Minibinder substitutions against a SWIM-type domain-containing protein from Agaricineae

The binder covers a largely hydrophobic helix near the C-terminus of this SWIM-type domain-containing protein, along with neighboring strands and loops that offer aromatic rings and hydrogen-bonding groups. All structures and binding effects described here are computed, and would need to be confirmed by experiment.

Target sequence: MPAEELLALASATIQTIDPSASFITDEVLASLSAILPEKLVIAALDLIDRRNVIHYVTPWGHTEYEVLGSTETGANIILGESPSSYSVLLDIQTSPVPYSCSCPAFLHSVLRLESHIMCKHILAALIARQMNMSIIRPTSVDELAALFIRQFPTKAETPRE

Starting binder, 63 residues: SKERIFKYYFDVGGEEFIKDLKNIKDKKIKKRLKKKVLELLKEEISDEQRKYFEKFKKEVLKN

Co-folded model of the target and the binder:
């Protein structure tokens, strides 16, 4: 099936989710799993349940998601060697897909190999948006600048400090 | 992938993004932002992207 048709089916399936529901139904899970790998769907739902989908908003309509990875918080030392935090943009007018994620799977599997139509972070953001299960954070000017800087990481000169 | 992210900020934020960022209070963040924009301007970007970042540099990062 062409990727555009799979995207349309996934979008339509997500739109069937009741925005007031606390969980997706078995029917929705089965429908998504027919379009996307079941492990991807389960991983996306886990991110939502862990409250790892953060929605940054500004008054003028800039909207950006941050999705924290599945690595355990606190298990590493406070600074962590490689904290899993990924920037997600939805509804952008780009090809081949109308979204972006800063994670390696998006670059390699979605953009380069075209073996997948989305990563788990994109799916988590799409479902959390539909169900109103993201953490909404009004964004200060300093935070907006930090989000922009993060979208274009520099070489490892200043990895996280 | 940089083109995807840049297109979003350009298409959605545009002038409002520039207006908001003029009020950055944290000088360390402003310096990092300036460095990032200068790096992007060294890359192969479209004329429209270059014009936007030049305006961004002029309006947001002049100090």
């Amino acid at each position: 099936m062409p990727a555009e048709e799979l995207l349309a089916l996934a979008s339509a399936t997500i739109q069937t989710i009741d925005p007031s529901a606390s969980f997706i139904t078995d029917e929705v899970l089965a429908s998504l799993s027919a379009i996307l790998p079941e492990k991807l769907v389960i991983a996306a739902l886990d991110l939502i349940d862990r409250r790892n989908v953060i929605h940054y908003v500004t008054p003028w309509g800039h909207t950006e998601y941050e999705v924290l990875g599945s690595t355990e918080t606190g298990a590493n030392i406070i600074l962590g060697e490689s904290p899993s935090s990924y920037s997600v943009l939805l509804d952008i007018q780009t090809s081949p897909v109308p979204y972006s994620c800063s994670c390696p799977a998006f670059l390699h599997s979605v953009l380069r190999l075209e073996s997948h139509i989305m990563c788990k972070h994109i799916l988590a953001a799409l479902i959390a948006r539909q169900m109103n299960m993201s953490i909404i954070r009004p964004t200060s000017v300093d935070e907006l600048a930090a989000l922009f800087i993060r979208q274009f990481p520099t070489k490892a000169e200043t990895p996280r400090e | 992938s940089k083109e995807r992210i840049f297109k979003y900020y350009f298409d959605v934020g545009g002038e409002e993004f520039i207006k908001d960022l003029k009020n950055i209070k944290d000088k360390k963040i402003k310096k990092r932002l300036k460095k990032k924009v200068l790096e992007l301007l060294k890359e192969e970007i479209s004329d429209e992207q270059r014009k936007y970042f030049e305006k961004f540099k002029k309006e947001v990062l002049k100090n």

The binder's first helix reaches the target's strands through R4, Y8 and Y9. Binder F17, L33 and F53 gather around target F148, and the loop after the binder's second helix meets target V141 and D142. Each mutant is made from the current lead, initially the starting design, and compared with it.

R4Y and V12W place aromatic rings in the first helix. Binder R4 hydrogen-bonds to target T94 and the backbone of S95, V97 and Y99, while V12 only grazes target W60, G61 and H62. The pair is computed to be unfavorable. The mutant has no reliable placement on the target, possibly because tyrosine cannot reproduce arginine's spread of hydrogen bonds, though the bulky tryptophan may also contribute.

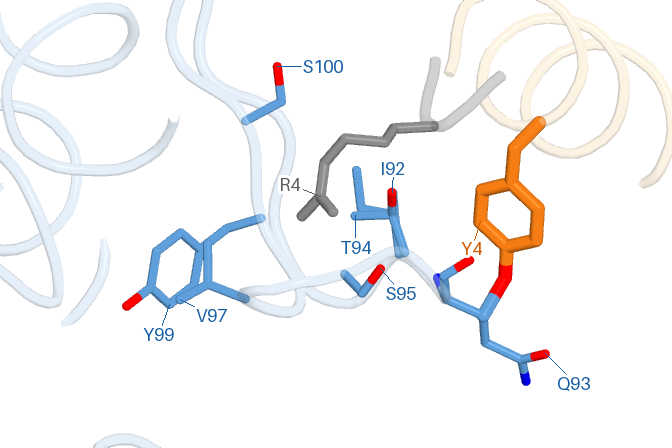
R4Y near target T94, S95, V97 and Y99, with the old side chain gray, the new one orange and target residues blue. In every panel, a dashed line is a polar contact in that particular model; only those that persist from model to model count as bonds in the text.

F6L and V12T alter peripheral positions: binder F6 brushes target F152, and V12 lies loosely beside target H62. This mutant comes out ahead in the prediction and becomes the current lead. L6 packs against target F148 and F152, and T12 both touches and hydrogen-bonds to target H62, although binder R4 and L21 shed some contacts. Threonine adds a hydroxyl at about valine's size, which plausibly suits the histidine, but either substitution could supply the gain.

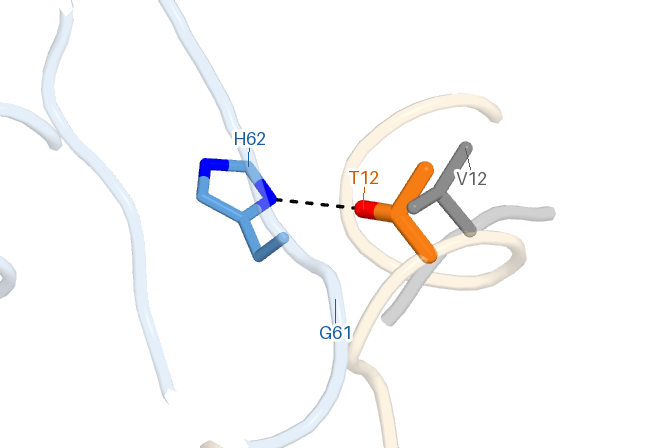
V12T beside target G61 and H62.

F17W enlarges a ring resting on target L144 and F148, while K36W replaces a lysine that touches target I149 and hydrogen-bonds to the backbone of F152. The result is a much poorer predicted binder. W17 keeps the same partners, and W36 retains the backbone bond while lying against target F148, F152 and T154. The binder shifts, however, suggesting that the larger rings do not fit the original arrangement.

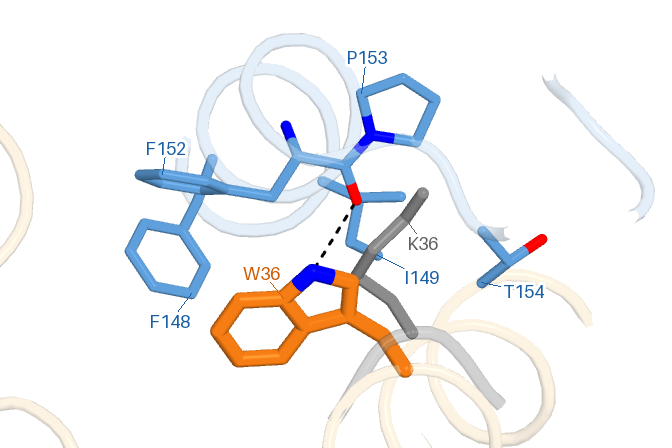
K36W among target F148, I149, F152 and T154.

R4F and L6K replace the arginine bonded to the backbone of target V97 and Y99 and the leucine against target F148 and F152. Together they are computed to be strongly unfavorable, and no dependable bound structure emerges. Both are chemically suspect: a phenyl ring cannot donate arginine's hydrogen bonds, and lysine brings charge to an aromatic patch.

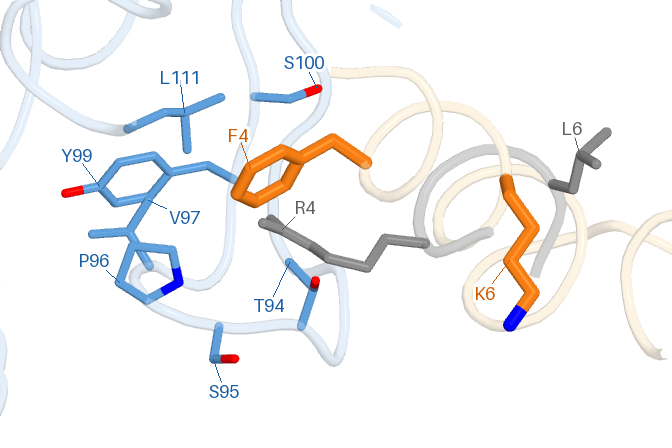
R4F and L6K, with target T94, V97, Y99 and L111.

In the mutant carrying K2I and F17W, the residues replaced are a lysine lying on target F152 and the phenylalanine on target L144 and F148. It comes out far behind in the prediction. I2 still touches F152, W17 additionally reaches target H62, and the binder moves. The recurrence of a shift with tryptophan hints at crowding around position 17.

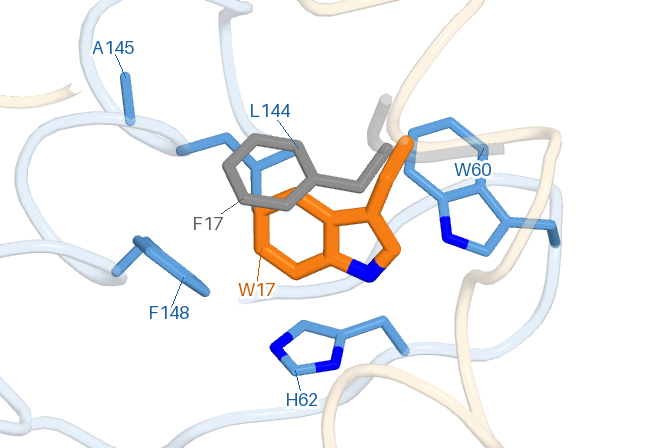
F17W near target W60, H62, L144 and F148.

Y9F removes the hydroxyl from a tyrosine that hydrogen-bonds to target E64 amid H62, F148 and F152. With it, K36E reverses the charge of the lysine at target I149 and the F152 backbone. This is a far poorer predicted binder, whose position on the target is uncertain. Neither new side chain would normally donate a hydrogen bond, so lost polar anchoring is a likely cause.

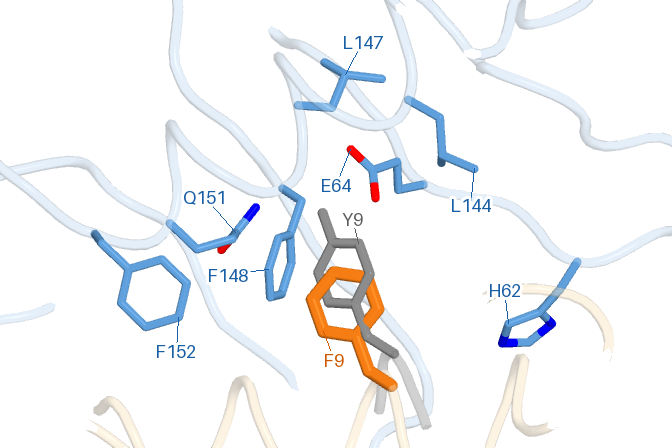
Y9F with target H62, E64, F148 and F152.

I5Y and F17R change hydrophobic residues, with binder I5 touching target L89, Q151 and F152, and F17 touching target L144 and F148. The combination is computed to be highly unfavorable. The binder repositions, leaving Y5 against target S102 and L107, while R17 touches target F148 and forms a salt bridge with E64. That charge pair apparently cannot make up for the disrupted packing.

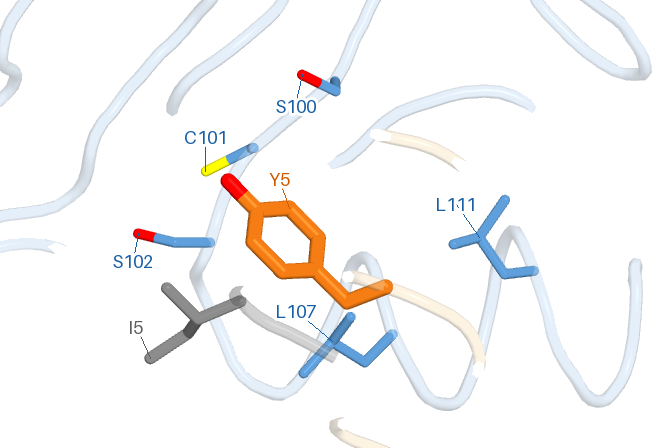
I5Y near target S102 and L107, with the old binder superimposed on the new pose.

I24L reshapes a loop residue touching target V141, and K30G removes a third-helix side chain with no persistent target contact. The mutant is a better predicted binder, and both substitutions join the current lead. L24 reaches target D142 as well as V141, and binder I29 gains contact with target A145. Leucine's different branching may seat the loop better, while the contacts reveal no role for the glycine.

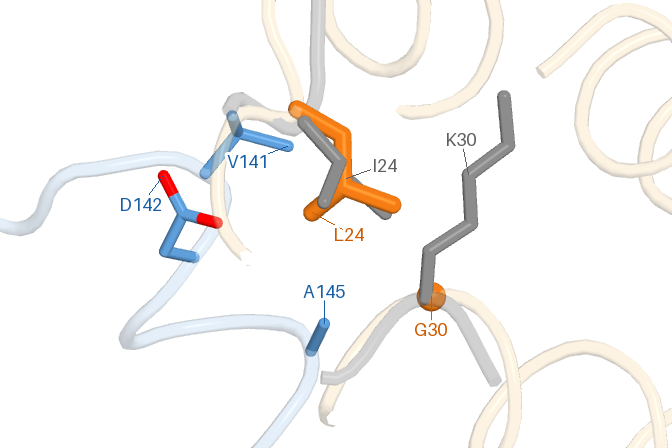
I24L and K30G, with target V141, D142 and A145.

E16N is paired with F17W. In the current lead, both original residues touch target W60, and F17 also meets target L144. The prediction puts this mutant far behind. N16 stays on W60 and W17 spreads across target W60, H62, L144 and F148, but the backbone of binder K25 and D26 loses its hydrogen bonds to target D142. The extra local packing may come at the expense of the loop's attachment.

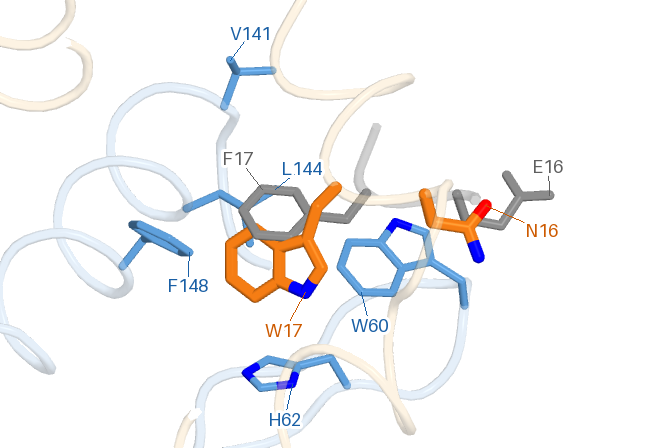
F17W and E16N beside target W60, H62, L144 and F148.

D20E lengthens an acidic side chain lying against target W60 and V141, and D26S changes a loop residue whose backbone bonds to target D142. The pair is computed to be favorable and is carried into the current lead. Both positions keep their contacts, while binder F17 trades target W60 for F148. Serine may relieve repulsion near D142, and glutamate may reach its neighbors more comfortably, but these effects cannot be separated.

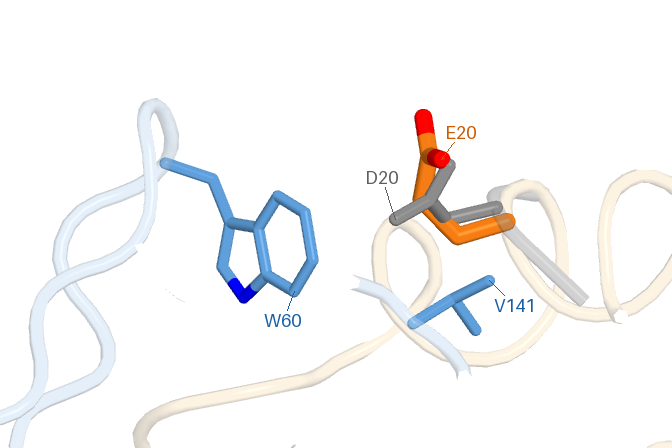
D20E next to target W60 and V141.

Y9W replaces the tyrosine that bonds to target E64 and now touches H62, F148 and Q151, while L24H replaces the leucine on target V141 and D142. A much poorer predicted binder results. W9 contacts target H62, L144, F148 and F152 without bonding to E64. H24 keeps only V141, and the loop's backbone bonds to D142 disappear. New packing seems a poor exchange for those polar links.

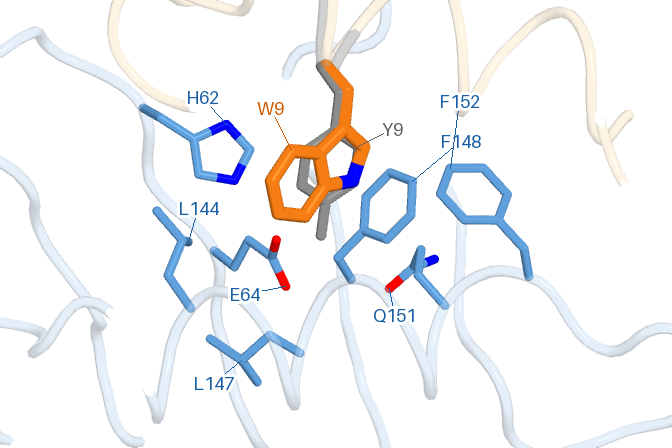
Y9W among target H62, E64, L144, F148 and F152.

E16N returns alongside D47E. Binder E16 rests on target W60, whereas D47, in the fourth helix, has no lasting contact with the target. This mutant falls far behind in the prediction. N16 still meets W60, E47 remains off the interface, binder E20 loses target V141, and binder L21 and L24 gain target A145. These modest changes do not explain so large a setback.

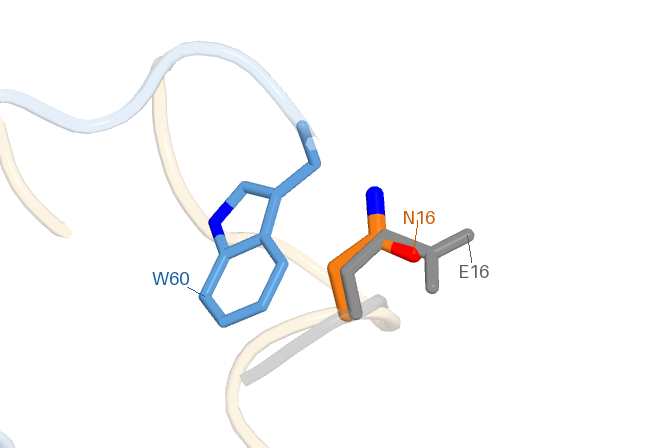
E16N beside target W60.

F17Y and F53M alter phenylalanines that both lean on target F148, with F17 also against target L144. They are computed to be very unfavorable, leaving no trustworthy placement for the binder. A hydroxyl may be costly in the hydrophobic surroundings of position 17, and flexible methionine may support the aromatic cluster less well.

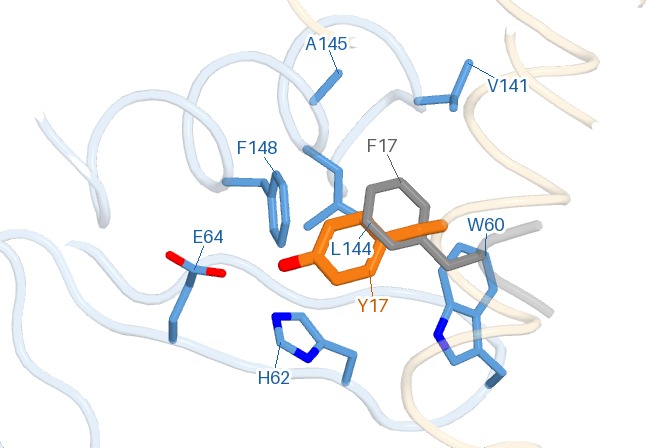
F17Y near target W60, H62, L144 and F148, with the mutant superimposed on the earlier design's pose.

N23S shortens a residue that only skims target V141 and D142, and L33I changes a leucine packed against target F148 and I149. The mutant is a far poorer predicted binder, and its contacts cannot be assigned with confidence. Isoleucine branches closer to the backbone and might disturb packing along the third helix, though an effect of the serine cannot be excluded.

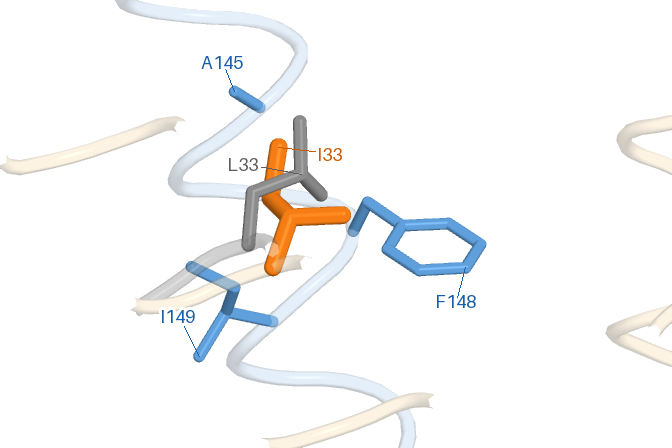
L33I with target A145, F148 and I149.

G13F adds a ring where glycine scarcely meets target W60. It comes with K36W, replacing a lysine that now lies on target I149 and F152 and bonds to T154 and the F152 backbone. In the prediction, the pair comes out far behind. F13 contacts target H62, L144 and F148, but binder T12 loses H62 and Y8 loses its bond to the target T63 backbone. W36 touches target F148 and F152 and gives up I149 and T154. Added bulk probably displaces useful interactions.

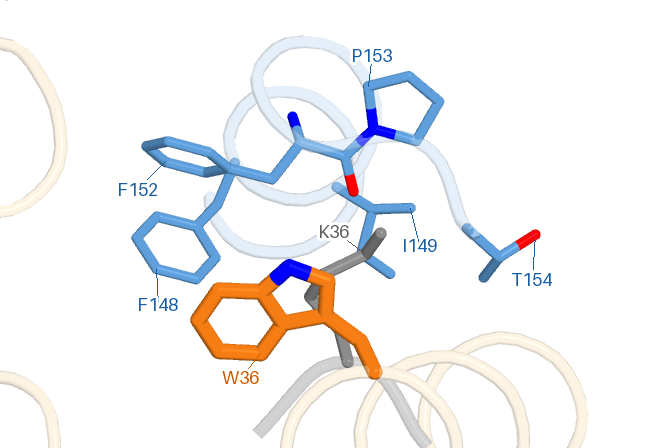
K36W beside target F148, I149, F152 and T154.

E20D shortens the glutamate on target W60 and V141, while F53L replaces a ring touching target F148. The combination is computed to be unfavorable. D20 retains only W60 and L53 has no stable target contact, although binder L6 and L21 gain some packing. Both smaller side chains may simply lack the necessary reach.

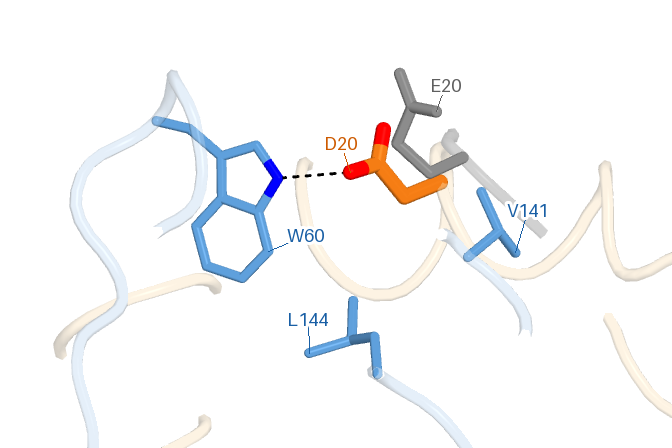
E20D near target W60, V141 and L144.

The best design overall carries F6L, V12T, D20E, I24L, D26S and K30G. It is a much better predicted binder than the starting design, with a confidently modelled interface.

Final sequence: SKERILKYYFDTGGEEFIKELKNLKSKKIGKRLKKKVLELLKEEISDEQRKYFEKFKKEVLKN

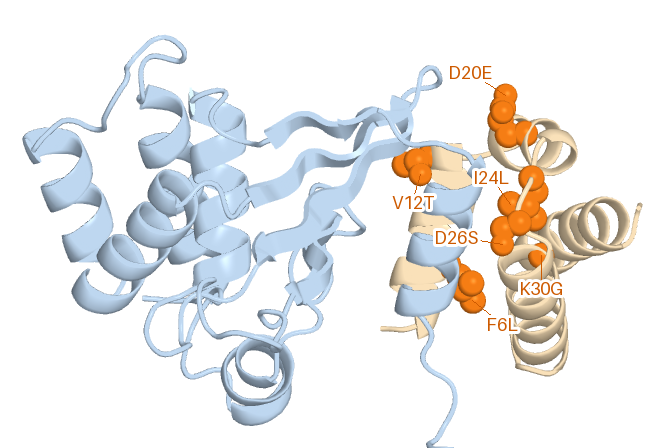
The whole final complex, with the target pale blue, the binder pale orange and side chains that differ from the start as orange spheres.

Against this target, the predictions favor closely fitted hydrophobic side chains over target L144, F148, I149 and F152, supplied by binder I5, L6, F17, L33, L40 and F53. Around that patch they favor hydrogen-bond donors: binder R4 to the backbone of target V97 and Y99, Y8 to the target T63 backbone, Y9 to target E64, T12 to target H62, and K36 to target T154 and the F152 backbone. Near target V141 and D142, the preferred binder has glutamate at 20, leucine at 24 and a small neutral residue at 26, with the loop backbone bonded to D142.

Because the substitutions come in pairs, individual preferences remain inferences. Still, every mutant that replaces binder R4, Y9, E16, F17, K36 or F53 is a poorer predicted binder. The predictions argue against removing the hydrogen-bond donors, putting charge into the hydrophobic patch, and adding large rings that gain packing while displacing the binder or its polar anchors.